# Mutational analysis of a nanobody against IscA

A phenylalanine on a β-strand, offering both its ring and its backbone to a partner, was the most distinctive residue of the site examined here. It belongs to the target, the Fe-S cluster assembly iron-binding protein IscA from Pseudonocardiaceae. All structures and outcomes below came from computation rather than measurement.

Target sequence: MLALTDAAADAITALTTQEGQQDNGGLRFSVQEDEQSGAALALTLAEQPESGDEVVKAEDGARVFLEAQAAELLSDKVLDVQPDDEGQLNFAIRDQD

Starting nanobody: QVQLVESGGGSVQAGGSLRLSCAASGKTSRILEYGWFRQAPGKEREGVAALLTLFGTTYYADSVKGRFTVSLDNAKNTVYLQMNSLKPEDTALYYCAAAKEAVLGRIAESDFDYWGQGTQVTVSA

Each step mutated the working design, the best binder so far, and was compared with it.

## Step 1: Phe55Tyr

Phe55Tyr added a hydroxyl to a CDR2 ring that lay against target Phe29, Leu43, Phe91, Ala92 and Ile93. Carrying it, the binder was predicted to attach far less firmly, and it was discarded. No reliable pose emerged, possibly because these nonpolar neighbours could not accommodate the hydroxyl.

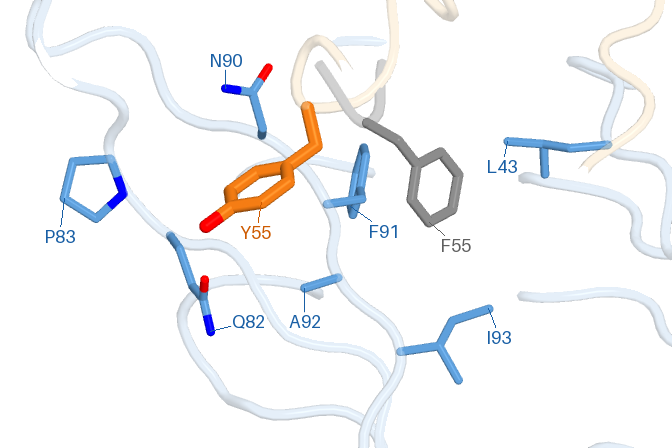
Phe55Tyr overlaid on the earlier pose, with the old side chain gray, the new orange, and target residues, including Leu43, Phe91 and Ile93, blue. Throughout, dashed lines are the polar contacts of just the one model drawn; only those that persist from model to model count as bonds in the text.

## Step 2: Ser29Pro and Lys100Thr

These mutations replaced CDR1 Ser29, hydrogen-bonded to target Glu19, and CDR3 Lys100, whose backbone bonded to target Thr44. Predicted binding went up greatly, and both entered the working design. Pro29 made no lasting contact and Thr100 only grazed target Leu43 and Thr44, so the contacts did not explain the gain.

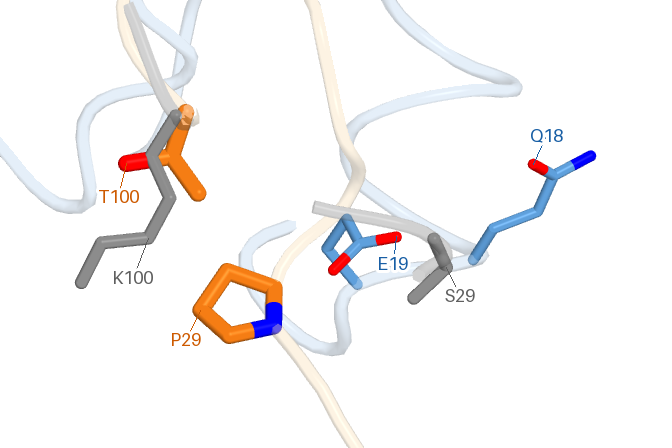
Ser29Pro and Lys100Thr, with target Gln18 and Glu19.

## Step 3: Arg30Ile and Arg106Ser

CDR1 Arg30 had touched target Leu15 and Leu45, hydrogen-bonded to Gln18 and formed a salt bridge with Glu19. CDR3 Arg106 had contacted target Ala40 and the Gly38 backbone. Bearing both substitutions, the binder had about unchanged predicted strength, and neither was kept. Ile30 rested against target Gln18, Glu19 and Leu45, its backbone bonding to Glu19, while Ser106 brushed target Asp34. Neither charge appeared essential.

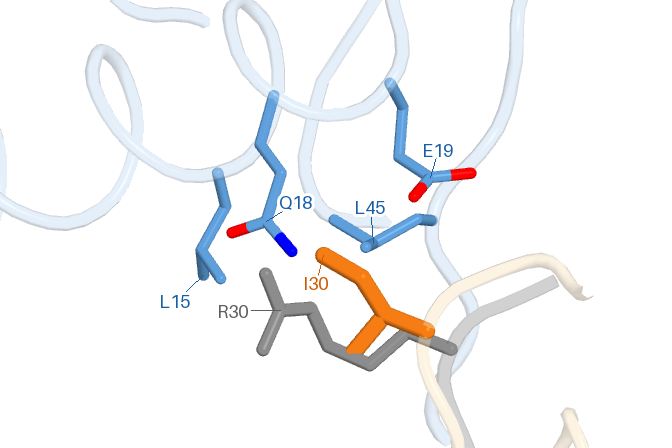
Arg30Ile, with target Leu15, Gln18, Glu19 and Leu45.

## Step 4: Arg106Lys

Lysine replaced the binder arginine that met target Gly38 and Ala40. The prediction was a probable wash, and arginine stayed. Lys106 still touched target Ala40 and, along with binder Asp111, hydrogen-bonded to target Gln32, while binder Glu101 lost that bond. These exchanges may have cancelled out.

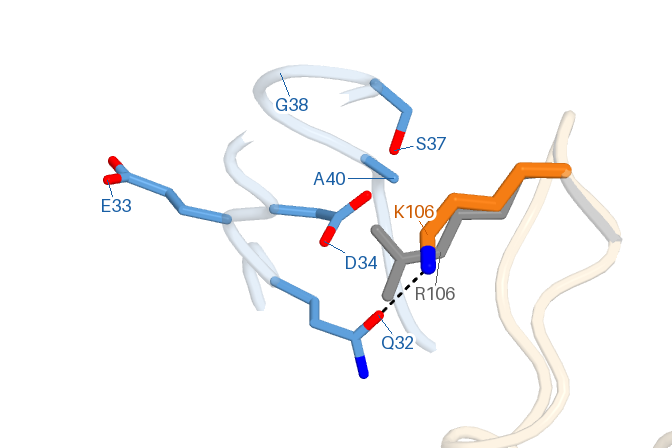
Arg106Lys, with target Gln32, Gly38 and Ala40.

## Step 5: Leu104Pro and Asp111Asn

In CDR3, Leu104 had packed against target Leu41 and paired with its backbone, whereas Asp111 had no stable partner. With both mutations made, the binder was expected to bind far worse, and they were dropped. Pro104 and Asn111 scarcely reached the target, and binder Leu54 lost its backbone bond to target Phe91. Proline, which lacks an amide hydrogen, was the likelier cause, though this step did not isolate it.

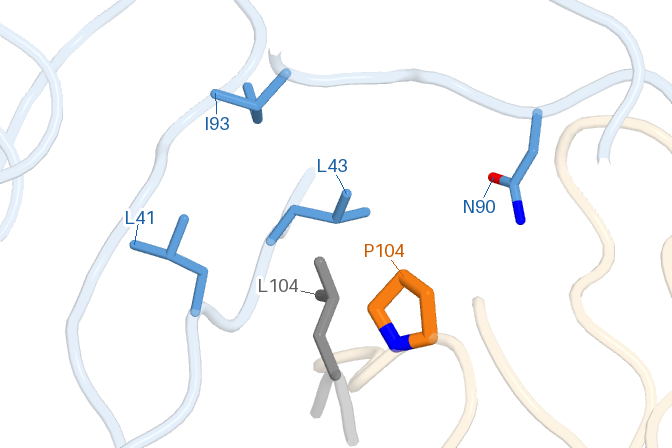
Leu104Pro, with target Leu41, Leu43, Asn90 and Ile93.

## Step 6: Ala108Leu and Ser110Lys

Longer side chains replaced CDR3 Ala108 and Ser110, which had only skimmed target Ser37 and Asp34, respectively. Carrying the pair, the binder was predicted to attach more firmly and became the working design. Both new residues leaned on target Asp34, with Lys110 forming a salt bridge. Either added packing or charge pairing at this acidic loop could have helped.

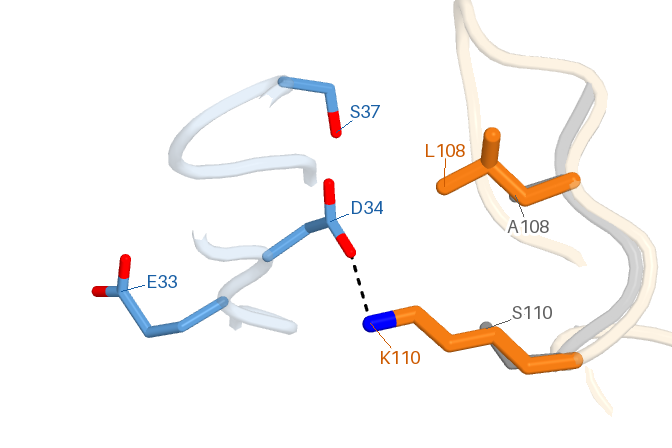
Ala108Leu and Ser110Lys, with target Glu33, Asp34 and Ser37.

## Step 7: Leu54Met

Methionine replaced CDR2 Leu54, which touched target Leu15 and Phe91 and paired with the latter's backbone. Computed binding went down, so leucine remained. Met54 kept those contacts and added target Leu27 and Leu43, but binder Leu32 lost contact with Leu43. The longer, more flexible chain may have disturbed neighbouring packing.

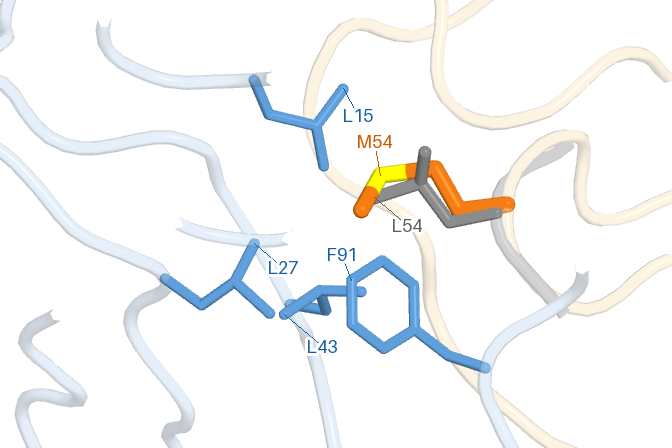
Leu54Met, with target Leu15, Leu27, Leu43 and Phe91.

## Step 8: Lys110His

This mutation removed the binder lysine salt-bridged to target Asp34. Bearing histidine, the binder had much the same modelled strength and was not carried forward. His110 hydrogen-bonded to the same aspartate, suggesting that a polar partner could substitute for a full charge.

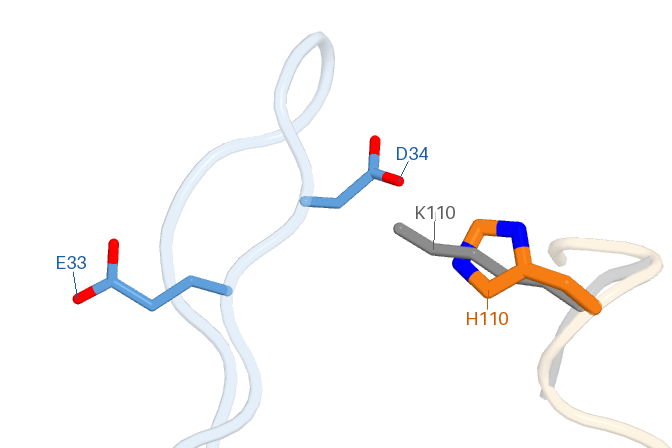
Lys110His, with target Glu33 and Asp34.

## Step 9: Leu54Val and Arg106Tyr

Binder Leu54 had lain against target Leu15 and Phe91, and binder Arg106 against target Ala40. The prediction for replacing both was a large impairment, and neither mutation was retained. Val54 preserved its partners and backbone bond, Tyr106 touched target Ser37 and Ala40, and binder Leu108 left target Asp34. Shorter, β-branched valine may have fitted poorly, but the contacts did not settle which mutation was responsible.

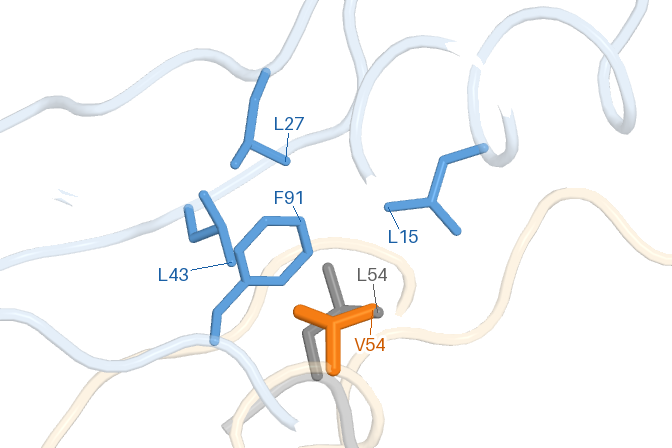
Leu54Val, with target Leu15, Leu27, Leu43 and Phe91.

## Step 10: Leu104Met and Leu108Asn

Binder Leu104 had engaged target Leu41, and binder Leu108 had rested on target Asp34. With both replaced, the binder was expected to bind about equally well, and the working design stood. Met104 preserved the packing and backbone bond, while Asn108 only grazed target Asp34 and Ser37. Packing by binder position 108 therefore seemed dispensable.

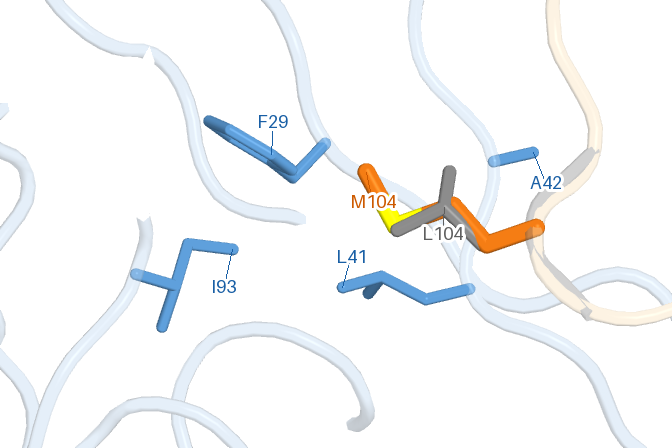
Leu104Met, with target Phe29, Leu41 and Ile93.

## Step 11: Leu104Pro

Proline, now as a lone mutation, replaced the binder leucine paired with target Leu41. Carrying it, the binder was predicted to attach far less firmly and was set aside. Pro104 lost the backbone bond and merely brushed target Ala40, Leu41 and Ala42. Proline thus sufficed for a large loss, probably because it could not pair with this strand.

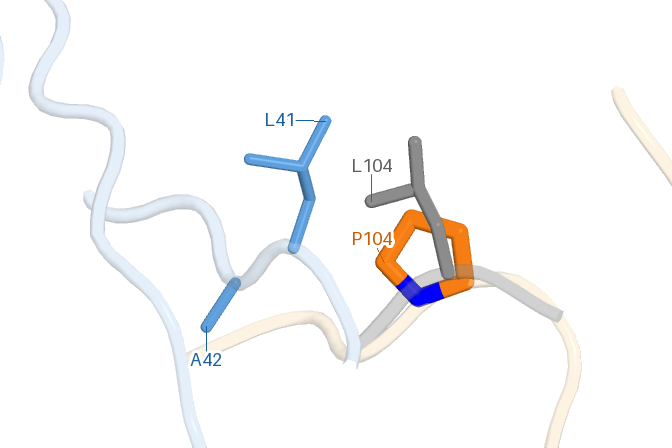
Leu104Pro, with target Leu41 and Ala42.

## Step 12: Leu104Phe

An aromatic side chain replaced the same leucine, whose packing partner was target Leu41. Predicted binding went up, and Phe104 joined the working design. It kept the Leu41 contacts and reached target Phe29 and Ile93, while binder Phe55 gained target Leu79. The ring probably covered more nonpolar surface without disturbing backbone pairing.

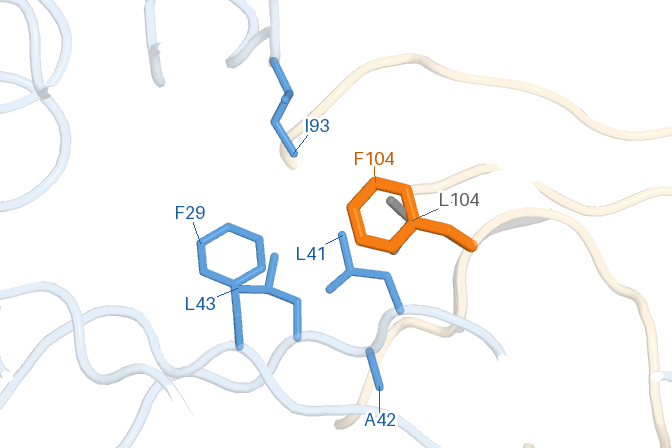
Leu104Phe, with target Phe29, Leu41 and Ile93.

## Step 13: Leu32Ile and Thr53Ala

CDR1 Leu32 had sat against target Leu43 and Thr44, while CDR2 Thr53 hardly met target Asn90. Bearing both substitutions, the binder was predicted to bind less strongly, and they were rejected. Ile32 traded target Leu43 for Leu45, Ala53 remained marginal, and binder Arg106 left target Ala40. Altered branching at position 32 was a plausible but unisolated cause.

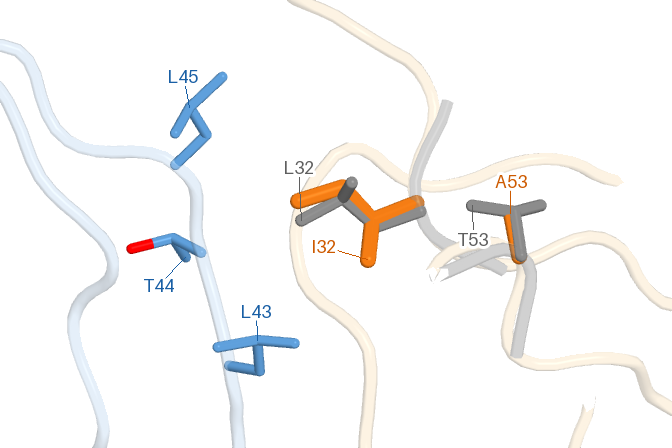
Leu32Ile and Thr53Ala, with target Leu43, Thr44 and Leu45.

## Step 14: Phe55Asn

A small amide replaced the binder ring lying among target Phe29, Leu43, Leu79, Phe91, Ala92 and Ile93. The computed result was a severe impairment, and phenylalanine stayed. Asn55 retained only target Phe91, and binder Leu32 and Phe104 lost target Leu43 and Phe29, respectively. The ring had apparently supported a wider hydrophobic cluster.

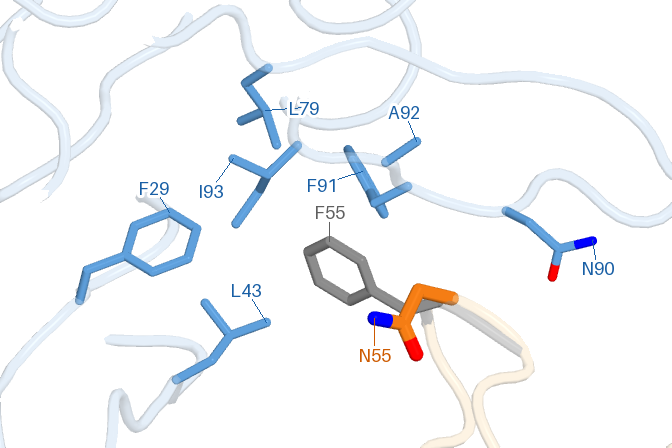
Phe55Asn, with target Phe29, Leu43, Leu79 and Phe91.

## Step 15: Thr100Ser and Glu101Gln

In CDR3, Thr100 had grazed target Leu43 and Thr44, while Glu101 hydrogen-bonded to target Gln32 and touched Ala42 and Thr44. With both mutations made, the binder was expected to bind about as well, and neither was adopted. Ser100 stayed peripheral and Gln101 kept the hydrogen bond despite losing packing, suggesting that the negative charge was unnecessary.

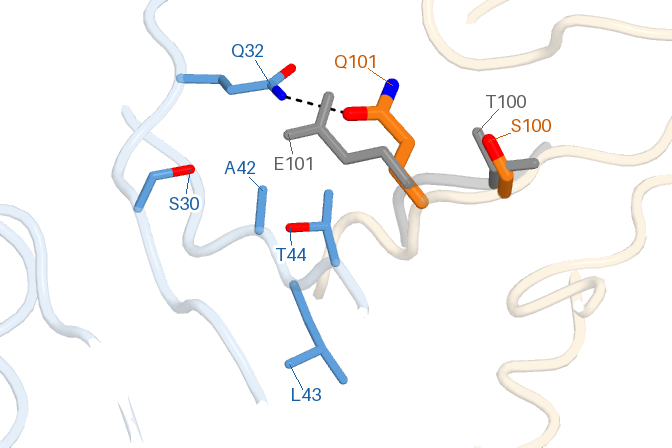
Thr100Ser and Glu101Gln, with target Gln32, Ala42 and Thr44.

## Step 16: Phe55His and Arg106His

Histidines replaced binder Phe55, in the hydrophobic cluster around target Phe91, and binder Arg106, which now contacted target Gln32 and Ala40. Carrying both, the binder was predicted to attach far less firmly and was discarded. It could not be placed reliably. Polarity at position 55 was the likelier cause, consistent with tyrosine and asparagine there.

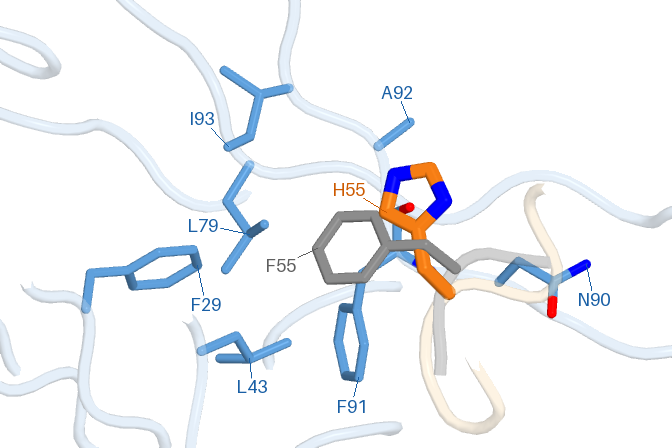
Phe55His, with target Phe29, Leu43, Phe91 and Ile93.

## The final design and what the predictions favored

The best design, from step 12, combined Ser29Pro, Lys100Thr, Leu104Phe, Ala108Leu and Ser110Lys. It had a confidently modelled interface and was predicted to bind far better than the starting nanobody.

Final sequence: QVQLVESGGGSVQAGGSLRLSCAASGKTPRILEYGWFRQAPGKEREGVAALLTLFGTTYYADSVKGRFTVSLDNAKNTVYLQMNSLKPEDTALYYCAAATEAVFGRILEKDFDYWGQGTQVTVSA

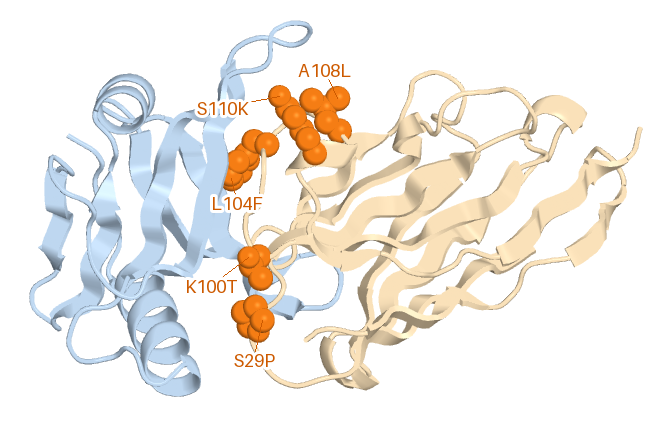
The final complex, with the target pale blue, the binder pale orange, and side chains differing from the start as orange spheres.

The predictions favored a hydrophobic core with phenylalanine at binder positions 55 and 104, leucine at 54 and probably leucine at 32. Backbone bonds from binder residues 54, 102 and 104 to target Phe91, Leu43 and Leu41, respectively, framed this core. At the rim, binder Lys110 or His110 suited target Asp34, while binder positions 30, 101, 106 and 108 tolerated some substitutions. Binder Pro29 and Thr100 were strongly favored as a pair, for reasons the contacts left unclear. The changes to avoid in the binder, on this computed evidence, were polar groups at 55, proline at 104 and departures from leucine's shape at 54.